Q: The target is phosphopantetheine adenylyltransferase from Bacillota.

Target sequence: MSGKAGSVAKDTAIGRCQGKRIMKKCVFAGTFDPPTLGHRAVVERAKKVFDEVIVAILVNPDKKPLFTVAERMELLKKTMPFAEVKIISSEKTAADLMKETGADCYLRGIRNGTDFDYETANYYVSEKLCGEFIAMYVPCPQDLLHVSSSAVRAILKFGKSVDGYVADGAKDLLLALYEEKKCDGTSAKNG

Starting minibinder: DDVIRFMQYRGNIFRLSVDDDGNAVVRPAGPLDSSRSSEEIEEDVRYLREIYRELLERYRRNQ

Folding the sequences together gives this model.
Amino acid sequence: MSGKAGSVAKDTAIGRCQGKRIMKKCVFAGTFDPPTLGHRAVVERAKKVFDEVIVAILVNPDKKPLFTVAERMELLKKTMPFAEVKIISSEKTAADLMKETGADCYLRGIRNGTDFDYETANYYVSEKLCGEFIAMYVPCPQDLLHVSSSAVRAILKFGKSVDGYVADGAKDLLLALYEEKKCDGTSAKNG
Amino acid sequence: DDVIRFMQYRGNIFRLSVDDDGNAVVRPAGPLDSSRSSEEIEEDVRYLREIYRELLERYRRNQ
Repeated sequence: MSGKAGSVAKDTAIGRCQGKRIMKKCVFAGTFDPPTLGHRAVVERAKKVFDEVIVAILVNPDKKPLFTVAERMELLKKTMPFAEVKIISSEKTAADLMKETGADCYLRGIRNGTDFDYETANYYVSEKLCGEFIAMYVPCPQDLLHVSSSAVRAILKFGKSVDGYVADGAKDLLLALYEEKKCDGTSAKNG
Repeated sequence: DDVIRFMQYRGNIFRLSVDDDGNAVVRPAGPLDSSRSSEEIEEDVRYLREIYRELLERYRRNQ
């Protein structure tokens, strides 16, 4: 039980009770398969208010991503080449990530009501399992509402340009990696 | 311009907005979790409003 003395001591150590700025570090988690301009836009906003943005690749055993974790890490480095960003991978829940990183809040981008419903349900489960944290929901810029990893994967499958969907700095690597997967015969089927 | 639209904390969702004077506004959104008392929710509103005010101020400085 975080009684007044214990709770105040803990909150004071992280700044809650003293009115000082306490939002220094956030976690932004996703599959990033591949990273997109939508993900970059969330991070561009986050770095204006947080000192550190931990971008965490979630490994979901129920999914078969198009790109490996290592490939997604390299794509993220090119998508968000910002000093404030640290990129990690995790098989852990949002709550475990928050505890291990010491982050002050859990950050999600939202494009539509489906994204919002999914993320709020996931927060509720995580809170019940591992303790209280703040989730913050960042709206997607209106000119990027059509942008998603699944849209990029479909565009790649049809051989269309990814301009306007992926960061310019990540485009050459993305195309090279996708071409490798086409030659292996596994990319589109397992995407 | 909205930097953050919602916060979720201690079982509840809170809508964030800016009033006509540019001040941070935080209000509960949707059904409230019955596991929290009215006093706890008001405490959360005050806490989140302070956080949102600080985030807005930082965002405005770092444009």

A: Every structure and binding outcome here is a prediction from a modelled interface, not a measurement.

Q: In the first trial, are I13L, L55Y and Y59D likely to hurt the interaction?

A: Yes, badly, by prediction. The binder's Ile13 lies against target Phe116 and Thr120, Leu55 against target Met23, Val49 and Met136, and Tyr59 against target Lys48 and Val49. The variant has no reliable placement. Added bulk at 55 or charge at 59 may disturb these largely nonpolar contacts.

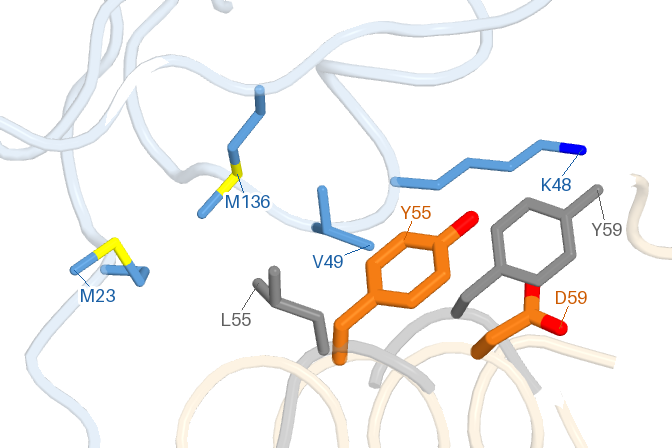
L55Y and Y59D overlaid on the earlier pose, with old side chains gray, new ones orange, and target Met23, Lys48, Val49 and Met136 blue. Throughout, dashed lines are the polar contacts of just the one model drawn; some don't hold up in repeat predictions, and the text doesn't count them.

Q: Do E43D, L55N and R58S push affinity up or down?

A: Down, sharply, in the prediction, and no dependable pose emerges. Binder Glu43 has no steady contact to lose. However, Asn55 puts a polar group in a greasy spot, and serine is probably too short to replace binder Arg58, which hydrogen-bonds to the target's Val49 backbone and pairs with its Asp51.

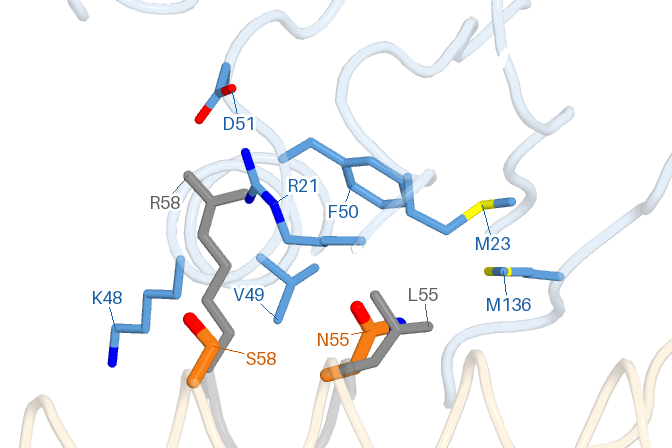
L55N and R58S overlaid on the earlier pose, near target Met23, Val49 and Asp51.

Q: Is binding enhanced by M7F, Q8A and N12V?

A: No, predicted binding is greatly diminished, with no trustworthy pose. In the binder's first strand, Met7 touches target Met136, while Gln8 hydrogen-bonds with target Thr120, Tyr123, Ala135 and Tyr137. Alanine retains the backbone but loses the side-chain amide, a plausible cost. Binder Asn12 makes no lasting contact.

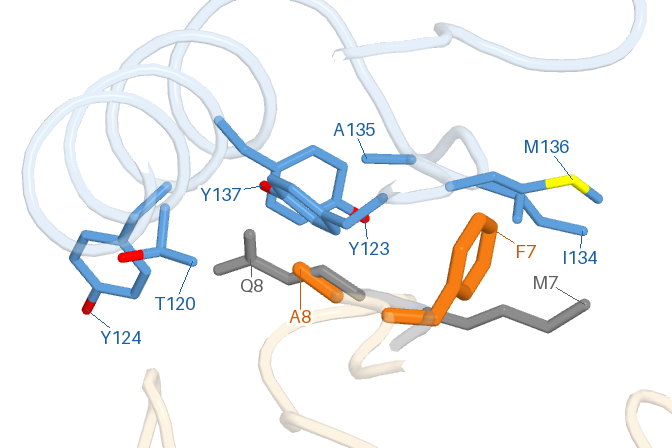
Q8A and M7F overlaid on the earlier pose, near target Thr120, Tyr123, Met136 and Tyr137.

Q: How do M7F, Y9H and I51K alter recognition?

A: Predicted recognition worsens greatly, and the binder's position becomes uncertain. All three original residues make nonpolar contacts: Met7 with target Met136, Tyr9 with target Phe133 and Ile134, and Ile51 with target Met23. A rigid ring at 7 or a charge at 51 could be unwelcome, but neither is tested alone.

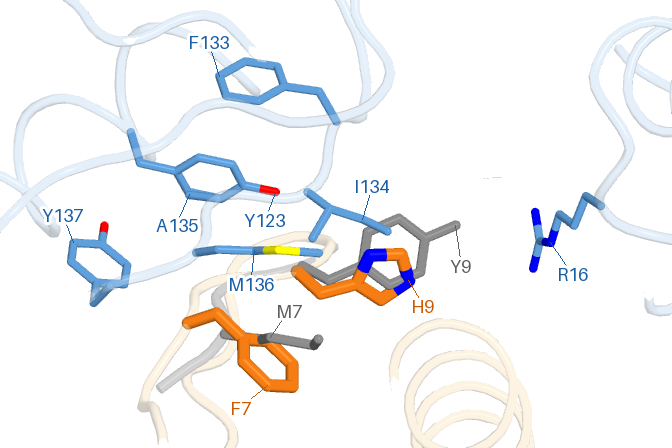
Y9H and M7F overlaid on the earlier pose, near target Phe133, Ile134 and Met136.

Q: Is the variant with R5L, Y47W and N62E worth pursuing?

A: No, it is predicted to bind worse. Binder Leu5 meets target Met136 but lacks Arg5's backbone bond to target Tyr137 and contact with Pro139. Trp47 reaches target Arg16, while Glu62 still touches target Lys48 without Asn62's hydrogen bond. Binder Ile4, Leu48 and Leu55 also lose nonpolar contacts, apparently outweighing small gains elsewhere.

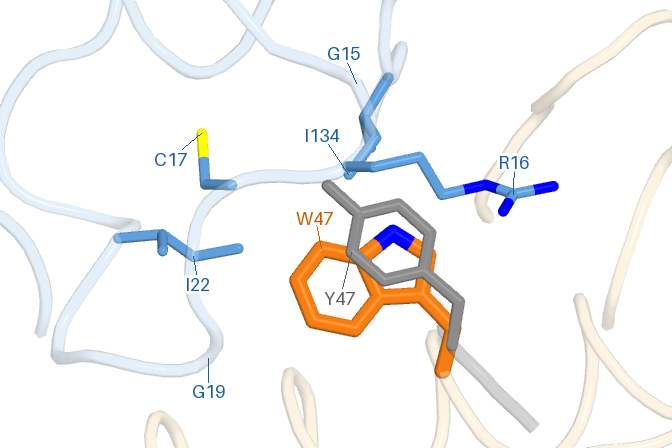
Y47W with target Arg16, Ile22 and Ile134.

Q: Are V3I, Y9Q and N62D likely to hurt?

A: Yes, the predicted loss is large, with no settled pose. Binder Val3 only grazes the target. Gln9 removes the ring beside target Phe133 and Ile134, and Asp62 cannot donate a side-chain hydrogen bond to the target's Lys48 backbone as asparagine can. Either might matter.

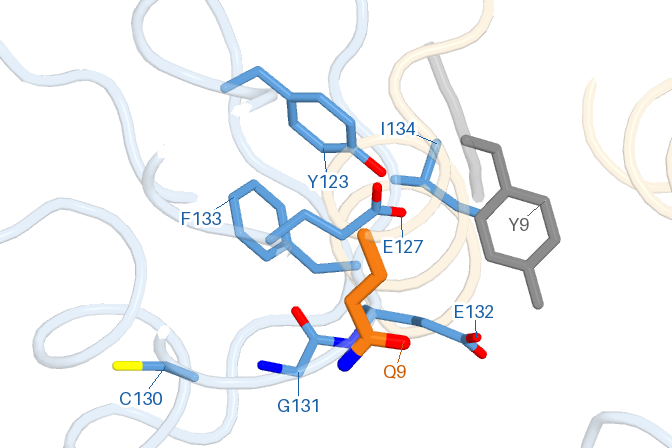
Y9Q overlaid on the earlier pose, near target Glu132, Phe133 and Ile134.

Q: Which way do D1S, Y9F and I13V move affinity?

A: Far down, as modelled. The binder shifts: Phe9 and Val13 hold no steady contacts, and the previously free position 1 brushes target Tyr118. Only a hydroxyl and a methyl-sized piece are removed at the interface, so the contacts do not readily explain such a change.

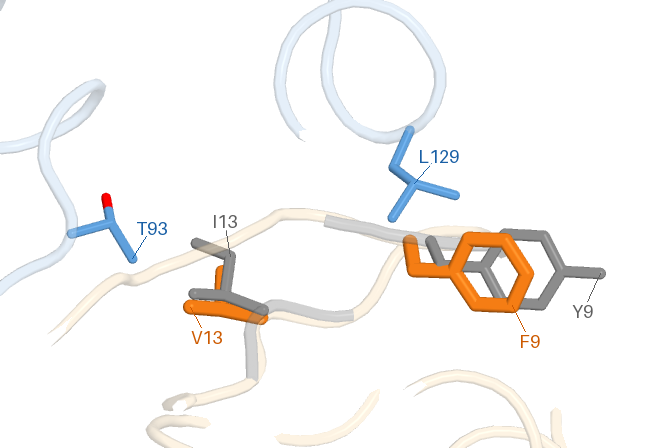
Y9F and I13V, with the old binder overlaid on the new pose, near target Thr93 and Leu129.

Q: Do R5P, Y47F and Y59F enhance binding?

A: No, predicted binding is diminished. Proline has no backbone NH and suits strands poorly, which probably explains why binder position 5 loses its bond to target Tyr137. Phe47 contacts target Val8 and Ile134, and Phe59 stays against target Lys48 and Val49. Binder Asp2 and Tyr59's distant neighbour across the interface, Phe6, lose their contacts with target Arg45 and Ile110, respectively.

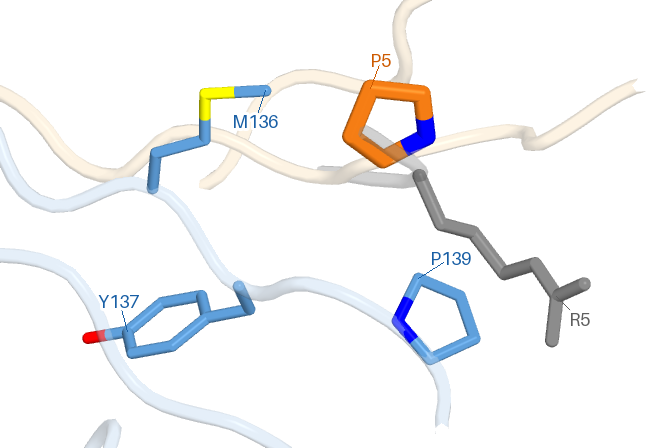
R5P with target Met136, Tyr137 and Pro139.

Q: What do D1E, Y9T and R10V do to recognition?

A: It is predicted to worsen greatly, leaving no credible pose. Binder Asp1 has no steady partner, but Arg10 forms a salt bridge with target Glu132 and backbone bonds to target Tyr123 and Glu127. Valine cannot supply that charge, and Thr9 offers less surface than tyrosine.

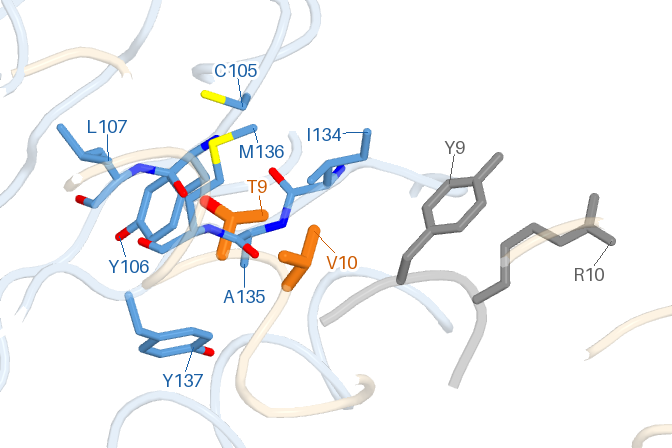
R10V and Y9T overlaid on the earlier pose, near target Ile134, Ala135 and Met136.

Q: Are D1Q, Q8W and Y59S worth pursuing?

A: No, predicted binding is far worse, and the placement is unreliable. Tryptophan may be too large for binder Gln8's site among target Thr120, Tyr123 and Tyr137. Ser59 also gives up the ring covering target Lys48 and Val49, while position 1 has no contact at stake.

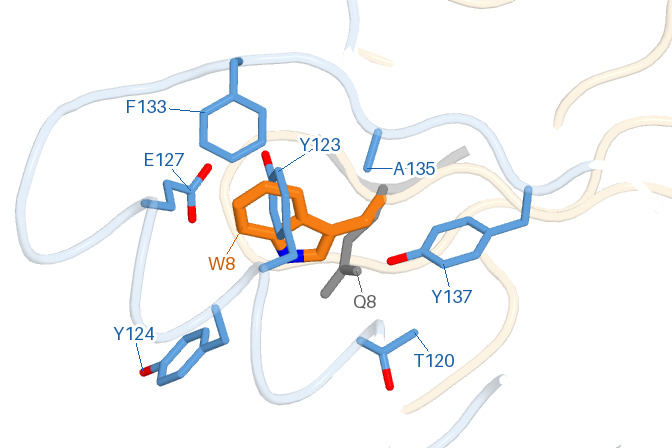
Q8W overlaid on the earlier pose, near target Thr120, Tyr123 and Tyr137.

Q: Should D2M, R5K and L55Y hurt the interaction?

A: Yes, severely, with no convincing pose predicted. Binder Asp2 and Arg5 bond to target Arg45 and Tyr137 through backbone atoms, which these replacements retain. Tyr55 appears in a second large loss, suggesting crowding near target Met23 and Val49, though it is never isolated. The starting design remains the running best.

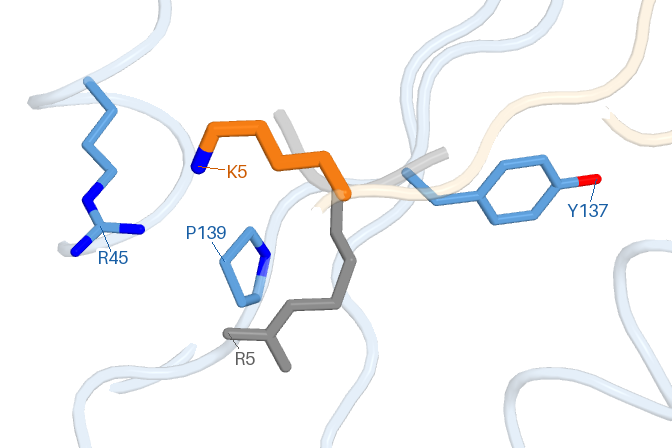
R5K overlaid on the earlier pose, near target Arg45, Tyr137 and Pro139.

Q: Do F6Y, I13V and G30R send affinity up or down?

A: Up, by prediction, making this the running best. Binder Tyr6 keeps phenylalanine's contacts with target Ile110, Phe116 and Tyr137, and Val13 still meets target Phe116 and Thr120, so valine is tolerated here. Unlike glycine, Arg30 reaches from its loop to target Phe116 and forms a salt bridge with Asp117. Binder Asp33 also gains a bond to target Tyr124. The added reach plausibly helps, but the replacements share the credit.

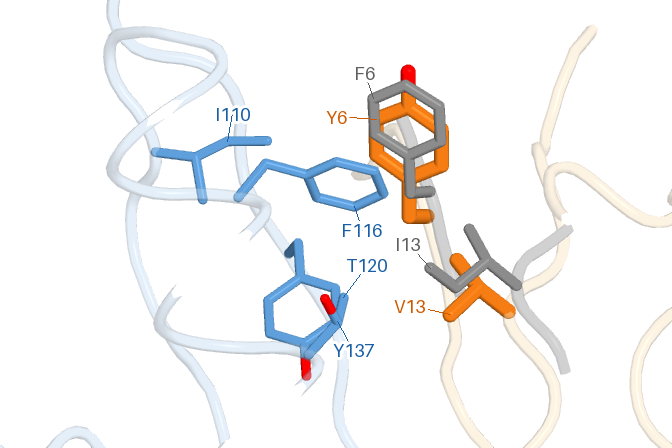
F6Y and I13V with target Ile110, Phe116, Thr120 and Tyr137.

Q: On that background, is binding enhanced by Y6I, D44Y and N62D?

A: No, predicted binding falls steeply, and no firm pose is found. Ile6 removes the binder's ring from beside target Phe116 and Tyr137, and Asp62 again forfeits the amide near target Lys48. Binder Asp44 has no regular partner.

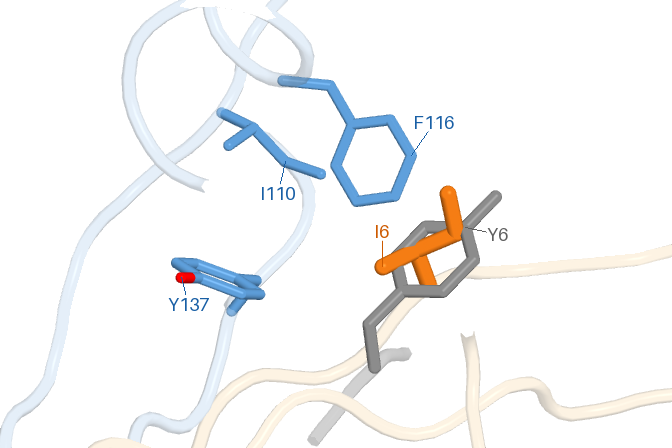
Y6I overlaid on the earlier pose, near target Ile110, Phe116 and Tyr137.

Q: How is recognition altered by Y6R, R10H and D44E?

A: It becomes far worse in the prediction, without a dependable placement. Arg6 brings charge into the target's hydrophobic patch around Ile110, and His10 is shorter than arginine and mostly neutral beside target Glu127 and Glu132. Both seem likelier causes than the replacement at noncontacting position 44.

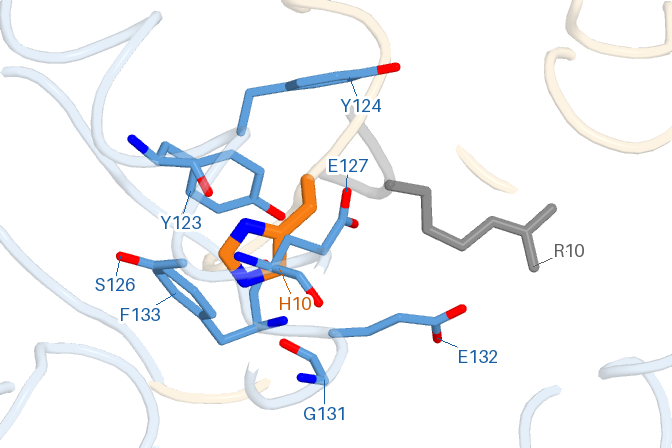
R10H overlaid on the earlier pose, near target Tyr123, Glu127 and Glu132.

Q: Is the V13L, R30W and E54Q variant worth pursuing?

A: No, it is expected to bind far worse. The pose shifts, Leu13 and Trp30 both leave target Phe116, and the salt bridge to target Asp117 disappears. Gln54 lacks Glu54's bond to the target's Ile22 backbone, and binder Gln8 loses its bond to target Thr120. Both trials with Leu13 fare badly, hinting that its shape fits poorly.

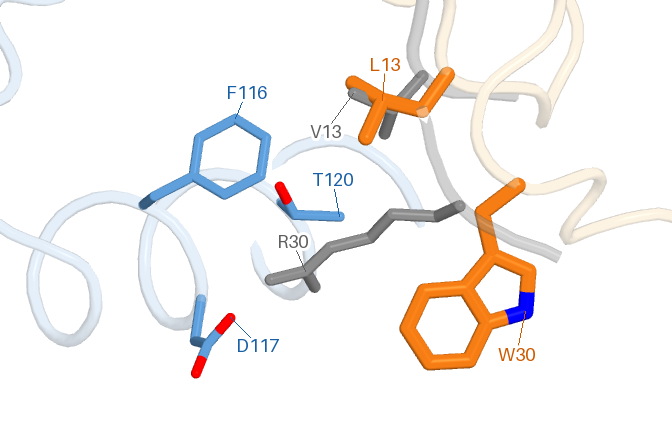
R30W and V13L with target Phe116, Asp117 and Thr120.

Q: Are V3F, R5V and D33G likely to hurt?

A: No, together they are predicted to help, and they join the running best. Binder Phe3 rests against target Val49, where valine only skimmed the surface nearby. Val5, well suited to a strand, contacts target Met136 and Val138, although Arg5's backbone bond to target Tyr137 goes. Gly33 drops the bond to target Tyr124, which binder Gly11 now engages. Better nonpolar fit may outweigh the losses, though leucine at 5 also reached Met136 in a variant that fared worse.

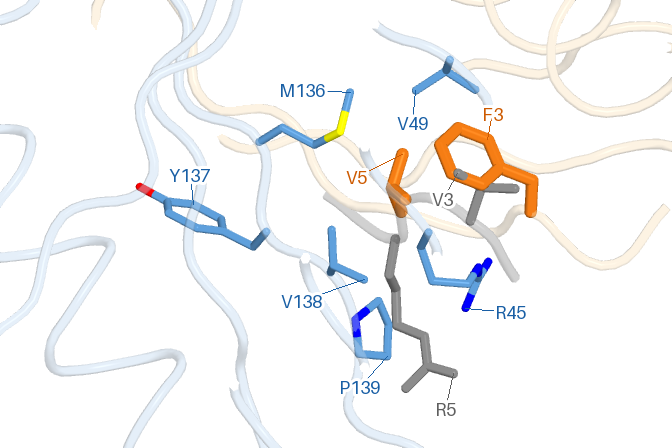
R5V and V3F with target Val49, Met136, Tyr137 and Val138.

Q: From there, do Y9H, A29P and E43P raise or lower affinity?

A: They lower predicted affinity. Binder His9 preserves the contact with target Ile134, but Pro29 loses alanine's light touch on target Phe116, and neighbouring Arg30 lets go of Phe116 and Asp117. Proline may reshape that loop. Pro43 makes no steady contact but could strain the binder's helix.

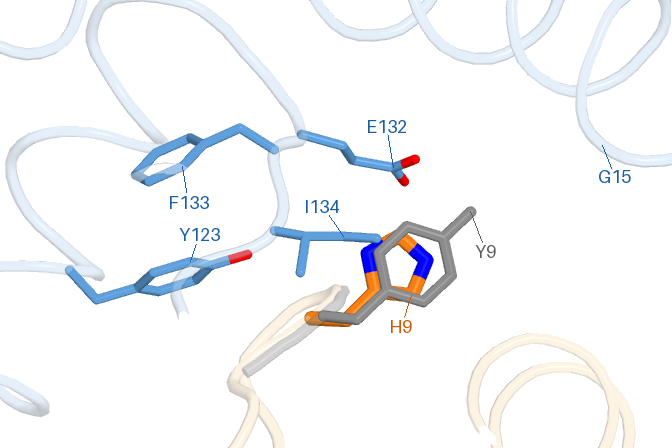
Y9H with target Tyr123, Phe133 and Ile134.

Q: Is binding enhanced by R10E, R58S and Y59I?

A: No, it is predicted to weaken, so the running best stands. Binder Glu10 keeps its backbone bond to target Tyr123 but trades a salt bridge for likely repulsion from target Glu127 and Glu132. Ser58 bonds to target Arg21 in place of the Met23 and Val49 backbones, and Ile59 touches target Val49 but no longer Lys48.

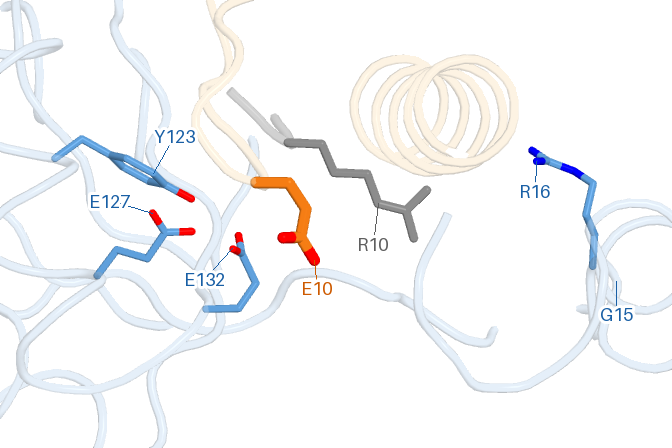
R10E with target Tyr123, Glu127 and Glu132.

Q: Which design is best overall?

A: The one carrying V3F, R5V, F6Y, I13V, G30R and D33G. It is predicted to bind far better than the start, with a confidently modelled interface.

Final sequence: DDFIVYMQYRGNVFRLSVDDDGNAVVRPARPLGSSRSSEEIEEDVRYLREIYRELLERYRRNQ

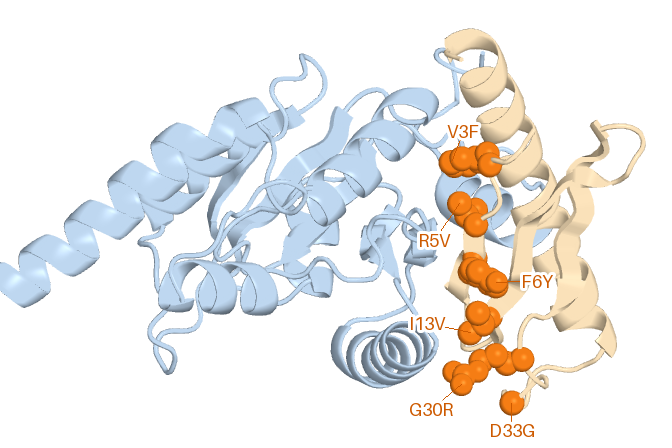
The final complex, with the target pale blue, the binder pale orange, and side chains that differ from the start as orange spheres.

Q: What does this target want from a binder?

A: The predictions favor a binder strand paired with the target's strand from Ile134 to Val138. It carries valine at 5, an aromatic ring at 6, methionine at 7, a hydrogen-bonding glutamine at 8 and tyrosine at 9. Valine or isoleucine at binder position 13 covers target Phe116 and Thr120, and arginines at 10 and 30 complement target Glu132 and Asp117.

Around the target's Met23, Lys48 and Val49, they favor nonpolar Phe3, Ile51 and Leu55 in the binder, along with aromatic Tyr59 and the hydrogen-bond donors Arg58 and Asn62.

They disfavor charge at binder positions 6 and 51, bulk or polarity at 55, acids at 10, 59 and 62, leucine at 13, and proline at 5 or 29. Because every trial combines replacements, each of these preferences is an inference.